The target was dihydrofolate reductase from Candidatus Paceibacterota.

Target sequence: MHVFLIAAISADGFLGQDETHNSMEWTSEEDSQWFWQRTEQAGAIVMGRKTFGATRRPYTPLPKRKNYVLTSDPVPWQVKSEYPLSRLEYTNLSPKELVKFAEKESTELGFSELAVCGGSSVYSQFLLADLLDTLYLTRENNVKLGEGIPLFAAISLAEALKKYQLIQETALNDHGTVMQEWGRKK

Starting minibinder sequence: MTIYEKAGSFGSFSETFSYLRQFSKEELEELMDEAEEHGDEDGAATVYFIIMKLYGENGQAKRKLQQ

The two are predicted to dock like this:
């Protein structure tokens, strides 16, 4: 199963002010359309519970894809959910356990990829577990946040990228939004 | 065709976004409420995402940061 990170970062390297900050408030419309369509193509996504709560009303999964939500205490959240497990599943599985679980579900639910959608803690956990085959990084080159949450908590982006090679860059608009695809080095 | 029915007729998120961006925040909030009344939670989630992108509280901050 192809596991990828998808994220937008400011020119100065931040995801936002904190894990509950909705990145849509400062990212381009083209990044949001790219995110939606690329994660729909994947058919499954994973994010942290705080990120899920900050980007959804009222804790509603993104349509047309399985939404995994990482939390240390999934049972209370799952009991409140009105969605079937095929749409929204809260879990305390580790990243490695979740990838194995998602591989088993992928045939039944009809997906072949897992999109890691943040926040910084979740991105860091998947990176450190060496589970990310591809990094899709949107660079918002005309936006500086000044301070905030880095993409990865314990390692710089430059250090993380040493294990990856730039495959492609695509301009998403004419005002500084660039999508980069990074693949594993052989 | 109602706005609600038209919004649901597109084959891609980008097409839906292009159609819905012509409406005010208040009109999109009404559309989201209509989706909920029909039991269309996917539609409501889609409209919510578009409202947050177009009219989120940091719309003013977004313009400042881009300048």
């Amino acid at each position: 199963m192809h596991v990828f990170l998808i994220a937008a970062i400011s020119a100065d390297g931040f995801l936002g002010q904190d894990e509950t900050h909705n990145s849509m408030e400062w990212t381009s419309e083209e990044d949001s359309q790219w995110f939606w369509q690329r994660t729909e193509q994947a058919g499954a996504i994973v994010m942290g519970r705080k990120t899920f709560g900050a980007t959804r009303r009222p804790y509603t999964p993104l349509p047309k894809r399985k939404n995994y939500v990482l939390t240390s205490d999934p049972v209370p959240w799952q009991v409140k959910s009105e969605y079937p497990l095929s749409r929204l599943e809260y879990t305390n599985l580790s990243p490695k356990e979740l990838v194995k679980f998602a591989e088993k579900e992928s045939t039944e639910l009809g997906f072949s990829e897992l999109a890691v959608c943040g926040g910084s803690s979740v991105y860091s956990q998947f990176l450190l577990a060496d589970l990310l085959d591809t990094l899709y990084l949107t660079r918002e080159n005309n936006v500086k946040l000044g301070e905030g949450i880095p993409l990865f908590a314990a390692i710089s982006l430059a250090e993380a990228l040493k294990k990856y090679q730039l495959i492609q860059e695509t301009a998403l608009n004419d005002h500084g939004t660039v999508m980069q695809e990074w693949g594993r080095k052989k | 065709m109602t706005i609600y029915e038209k919004a649901g007729s597109f084959g891609s998120f980008s097409e839906t976004f292009s159609y819905l961006r012509q409406f005010s925040k208040e009109e999109l909030e009404e559309l989201m409420d209509e989706a909920e009344e029909h039991g269309d939670e996917d539609g409501a989630a889609t409209v919510y995402f578009i409202i947050m992108k177009l009219y989120g509280e940091n719309g003013q901050a977004k313009r400042k940061l881009q300048q």

All structures and changes in binding described here were computed, and none was measured.

The first mutant of the binder, F17->N/E36->D/N58->R, was predicted to bind far more weakly than the starting design, which remained the baseline. Binder F17 had rested against target E29 and binder E36 had formed a salt bridge with target R57, while N58, in a binder loop, had no stable partner. The mutant could not be placed reliably on the target. Losing the aromatic surface at position 17 was one plausible cause.

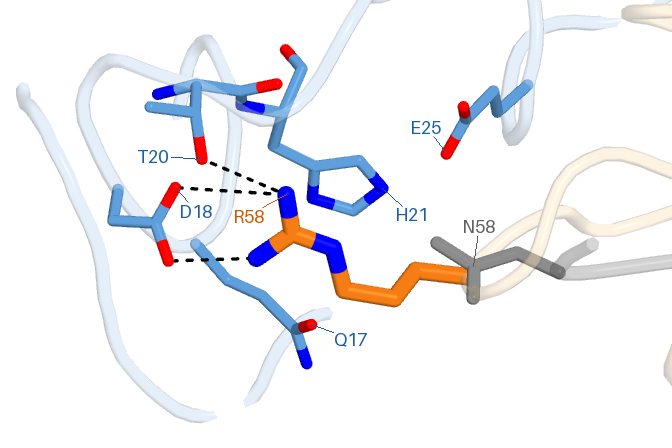
The binder edit N58->R, with the old side chain in gray, the new one in orange, and target Q17, D18, T20, H21 and E25 in blue. Each close-up shows one of several predicted models, with close polar atoms joined by dashes; the text follows the consensus of the predictions, so the two can differ.

For F17->L/E36->Q/D42->E, the prediction was also much weaker binding. In the baseline, binder D42 lay against target P63 and paired with target R87. The edits lengthened this acid, neutralized the partner of target R57 and removed the ring beside target E29. Any of these could have mattered, but no dependable bound structure emerged to distinguish them.

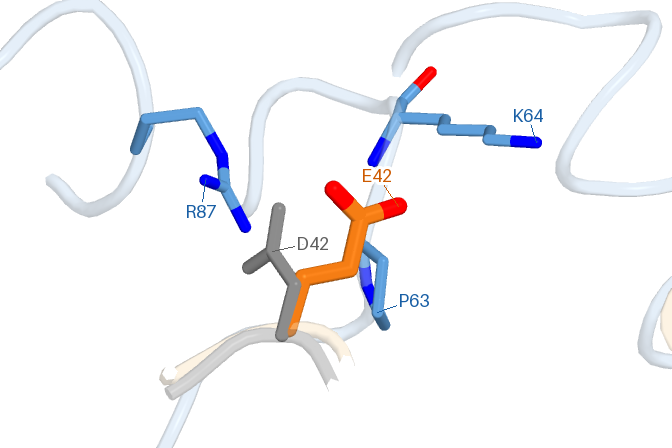
D42->E superposed on the baseline, with target P63, K64 and R87.

The mutant D42->F/T46->M was predicted to bind far more weakly, and its position on the target was uncertain. Both edits fell in binder helix 4, where T46 had touched target W36. Phenylalanine could not preserve the salt bridge to target R87, and methionine may have been too long for the space beside the tryptophan.

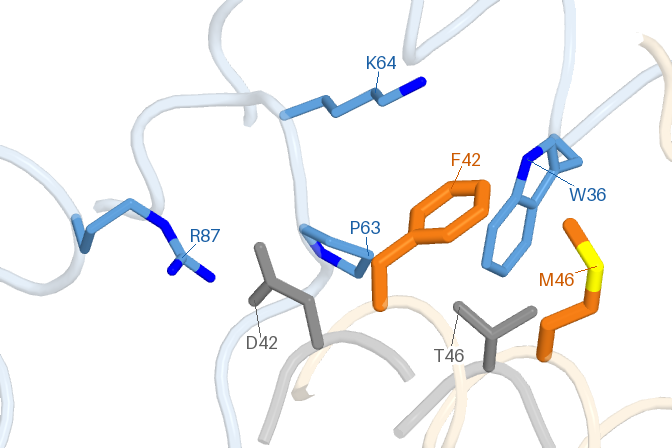
D42->F/T46->M beside target W36, P63, K64 and R87.

Much weaker binding was predicted for T46->V/F49->Y/N58->A. Binder V46 still met target W36, and Y49 kept target M24 and W36 while exchanging S32 for L62. Binder A58 gained a backbone hydrogen bond to target E25, but S14 in helix 2 lost its hydrogen bonds to target Q33 and Q37. The added hydroxyl at position 49 may have suited its largely nonpolar surroundings poorly, although that edit was not isolated.

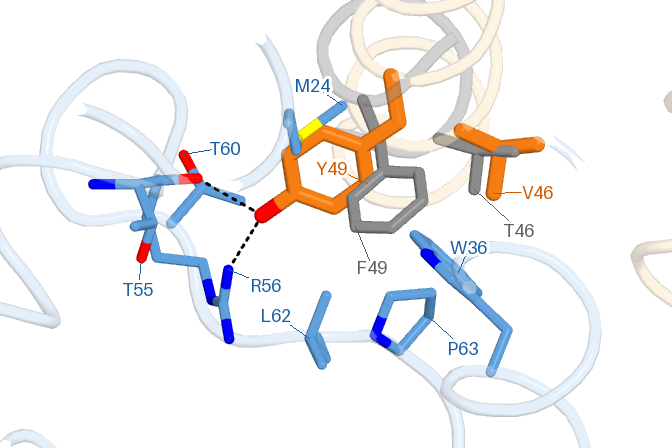
T46->V/F49->Y with target residues including M24, W36 and L62.

With Y48->N/L54->H/Q66->K, the binder was expected to bind far more weakly. Its Y48, in helix 4, had lain against target R56 and R57, whereas its L54 only grazed target E29 and its Q66 made no lasting contact. No convincing complex was obtained. Aromatic rings pack well along arginine side chains, so losing the tyrosine seemed the likeliest explanation.

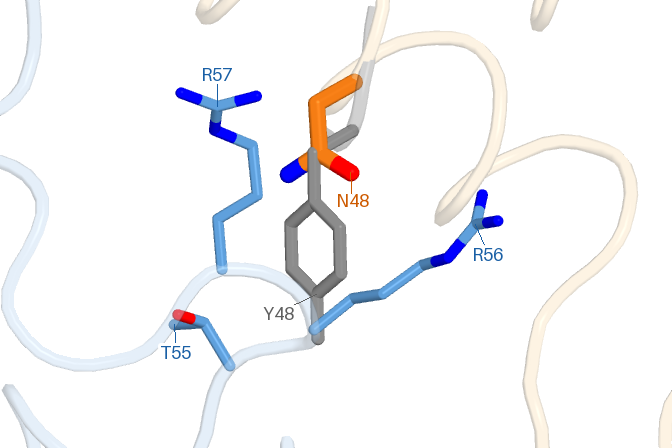
Y48->N next to target T55, R56 and R57.

The mutant S14->N/A45->M/I51->R was predicted to bind more tightly. In binder helix 4, A45 had reached only target P63, but M45 extended across target R57, T60 and P63. Binder N14 kept the hydrogen bonding to target Q37 and leaned on target Q33 instead of bonding to it, while position 51 stayed out of steady contact. The flexible methionine plausibly covered loop surface that alanine had left open, though its share of the gain was unknown. All three edits entered the baseline.

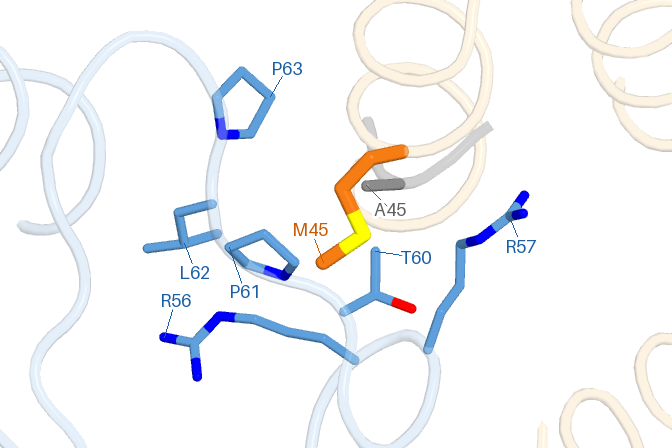
A45->M with target residues including R57, T60 and P63.

Predicted binding was far weaker after F13->M/Y48->E. Binder F13 had sat against target Q33 and W36, and binder Y48 had both packed against target R56 and R57 and hydrogen-bonded to the R56 backbone. The mutant had no well-defined binding mode. Glutamate might have been expected to suit the arginines, but any such attraction apparently did not offset the removal of both rings.

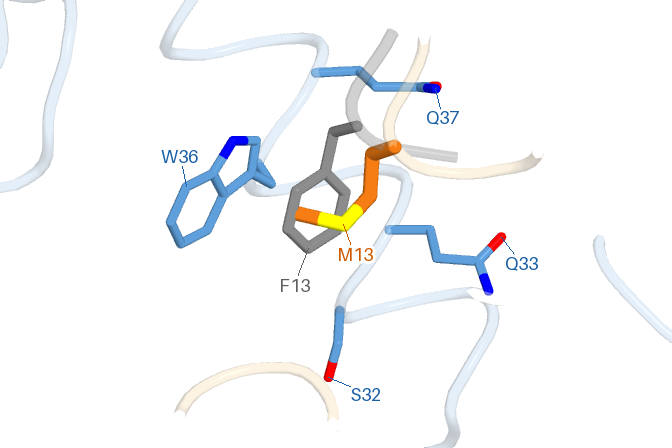
F13->M beside target S32, Q33, W36 and Q37.

The combination F13->I/A61->I/K64->Q was likewise computed to bind much more weakly. Binder I13 touched target Q33 and W36 as phenylalanine had, and the two edited loop positions had no stable partners before or after. The contacts thus did not explain the loss, although a branched side chain may have fitted the tryptophan less well than a flat ring.

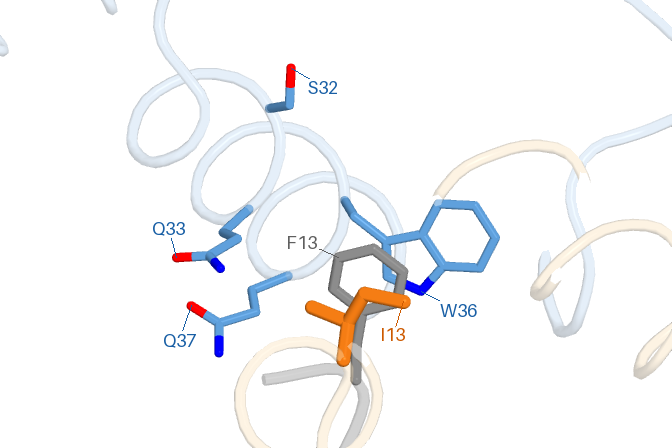
F13->I beside target S32, Q33, W36 and Q37.

The mutant E36->K/A44->F was predicted to bind far more weakly and could not be positioned with confidence. Lysine placed a positive charge where binder E36, in helix 3, had paired with target R57. Phenylalanine added bulk where binder A44 had just brushed the same arginine. Repulsion and crowding were both reasonable explanations.

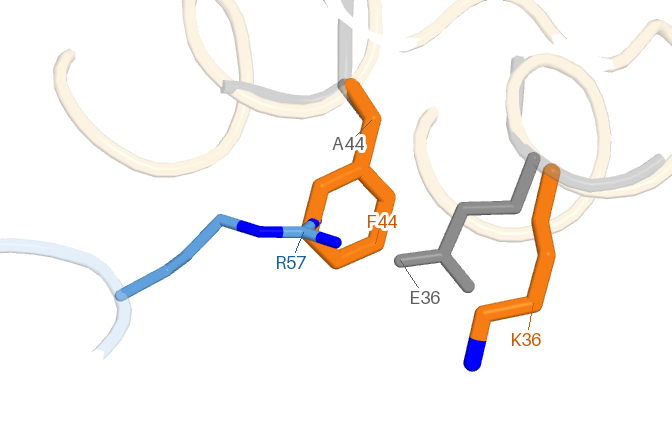
E36->K/A44->F superposed on the baseline, with target R57.

For L31->A/E36->D, the prediction was tighter binding, and both edits were carried forward. The shorter acid retained the salt bridge to target R57, and binder position 31 had no persistent target contact in either form. Elsewhere, binder E57 gained a hydrogen bond to target N22, perhaps through a small adjustment of the fold. Neither edit could be credited alone, but the result suggested that E36->D had not been the main liability in the first mutant.

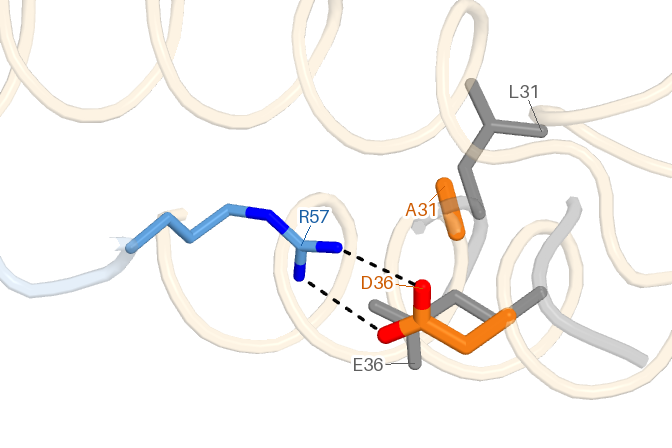
L31->A/E36->D shown with target R57.

The edits T46->I/K53->M greatly weakened predicted binding. Binder K53, in helix 4, had hydrogen-bonded to the backbone of target M24, T27 and S28 and to the side chains of target T27 and S32. Methionine lay against target M24, S32 and Q33 but had no amino group to donate those bonds. Binder I46 added contact with target P63, while binder R21 lost its salt bridge to target E29. The new packing probably could not replace the polar network.

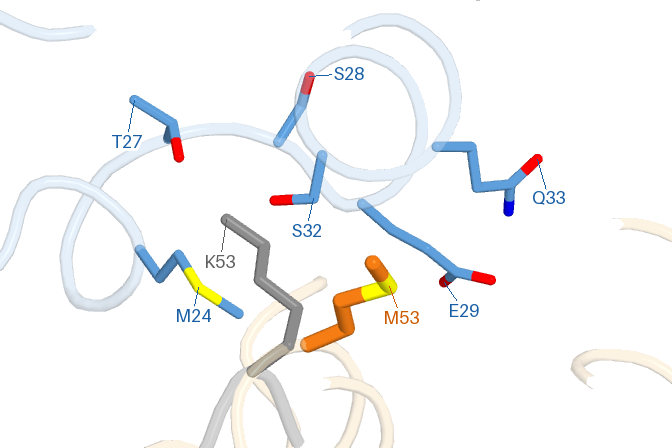
K53->M among target M24, T27, S28, E29, S32 and Q33.

A binder carrying A44->N/E57->Y was expected to bind far more weakly. Its loop residue E57 had hydrogen-bonded to target N22 and rested on target R56, and its A44 had lain at the edge of target R57. With no trustworthy model of the new complex, the cause remained open, although both mutants that had enlarged position 44 fared badly.

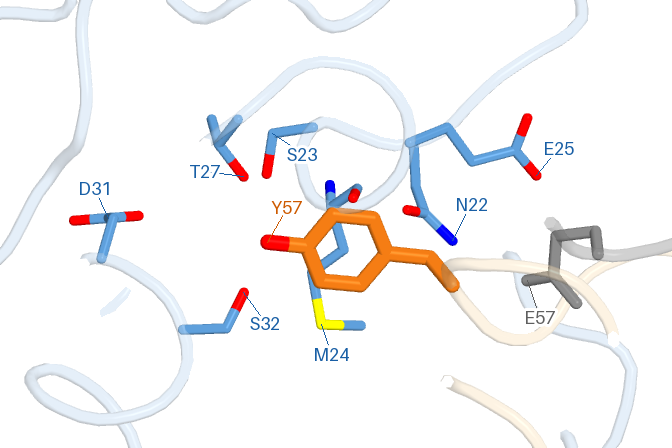
E57->Y superposed on the baseline, with target residues including N22, M24 and E25.

The mutant N14->S/E57->Y was predicted to bind more weakly. Binder Y57 kept a hydrogen bond to target N22 and spread over target E25, T55 and R56, and the restored S14 bonded to target Q33 and Q37. These contacts offered no clear reason for the decline, though giving up a negative charge near target R56 may have contributed. The milder loss than in the preceding mutant hinted that A44->N had carried a cost of its own.

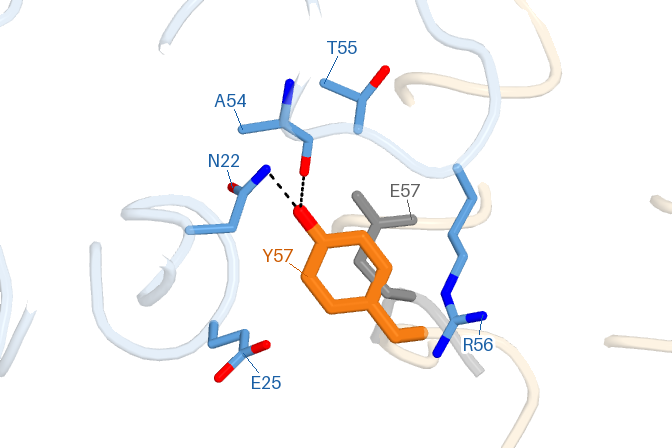
E57->Y with target N22, E25, A54, T55 and R56.

Predicted binding was essentially unchanged by T16->K/E41->P/T46->V, and the baseline was kept. Binder E41 had formed a salt bridge with target R57 and a hydrogen bond with target Y83, whereas proline only skimmed both. Binder V46 maintained contact with target W36, position 16 had no steady partner, and binder M45 traded target R57 for L62. The E41 interactions therefore appeared dispensable or compensated. Tolerance of valine here also pointed to F49->Y or N58->A as the source of the earlier loss.

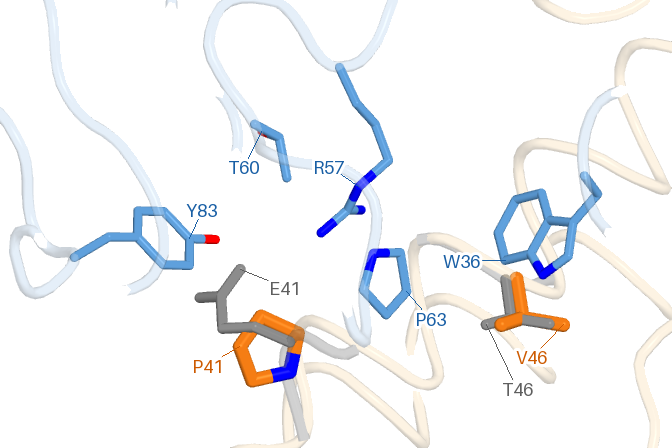
E41->P/T46->V with target W36, R57, T60, P63 and Y83.

The mutant D42->N/Q66->E/Q67->A was computed to bind much more weakly. Binder N42 stayed against target P63, but the salt bridge to target R87 became a hydrogen bond from a neutral amide. At the binder's tail, A67 lost the contact that glutamine had made with target N142, and position 66 remained unengaged. The missing charge at position 42 was a plausible cause, though inseparable from the tail edits.

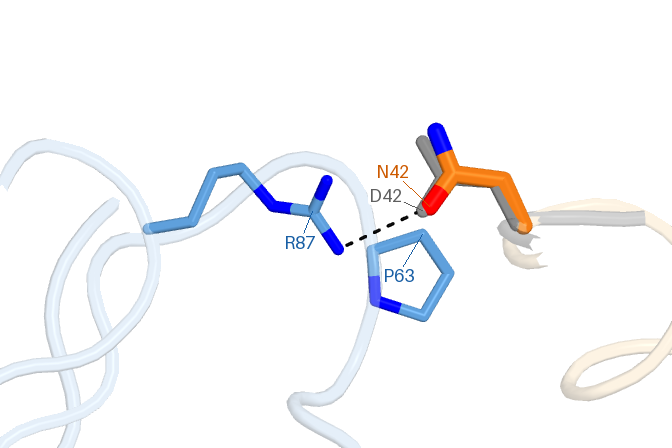
D42->N next to target P63 and R87.

Far weaker binding was also predicted for D36->T/Y48->K/N58->A, and the binder shifted on the target. Its T36 lost the salt bridge to target R57, and its K48 held on to that arginine but gave up target T55 and R56. Binder A58 exchanged a hydrogen bond to target R56 for contacts with target E25 and W26, and binder E57 let go of target N22. Removing an acid and adding a base probably matched this positively charged loop poorly.

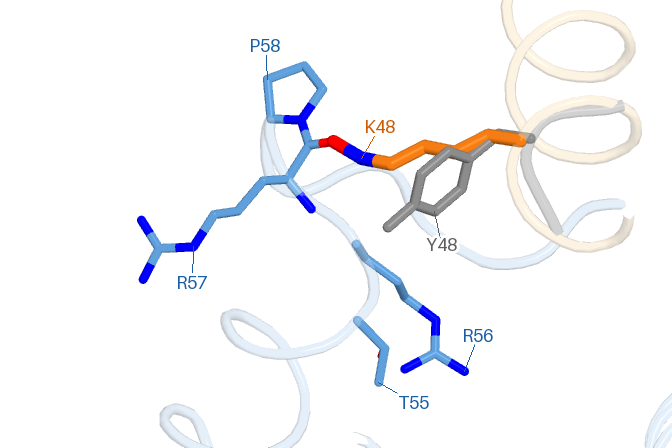
Y48->K beside target T55, R56, R57 and P58.

The best design overall carried S14->N/L31->A/E36->D/A45->M/I51->R. It was predicted to bind far more tightly than the starting design, and its interface was modelled with confidence.

Final sequence: MTIYEKAGSFGSFNETFSYLRQFSKEELEEAMDEADEHGDEDGAMTVYFIRMKLYGENGQAKRKLQQ

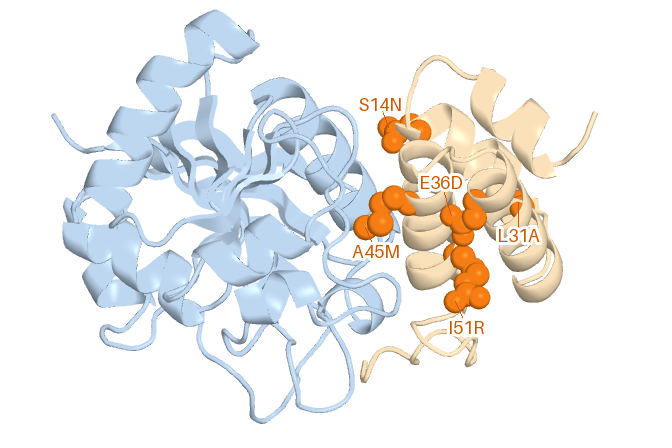
The whole final complex, with the target in pale blue, the binder in pale orange and the side chains that differ from the start as orange spheres.

The predictions favored a binder whose helix 4 carried much of the interface: F49 and M52 against target M24, F49 and a compact threonine or valine at 46 against target W36, M45 across target T60 and P63, and Y48 along target R56 and R57. Binder K53 supplied hydrogen bonds to the target backbone at M24, T27 and S28. From helix 2, the favored design presented aromatic F13 and F17 to the target helix bearing E29, Q33 and W36, with polar N14 at target Q37. Complementary charges completed the site, pairing binder D36 with target R57, binder D42 with target R87, and binder R21 with target E29.

The predictions disfavored mutants that replaced the interface aromatics, enlarged binder A44, altered binder D42 or E57, removed the acid at position 36, or exchanged binder K53 for a nonpolar residue. Because edits were always made in combination, each of these preferences remained an inference. Together they favored adding nonpolar surface near target P63 while preserving the rings, the lysine's hydrogen bonds and the acids at binder positions 36 and 42.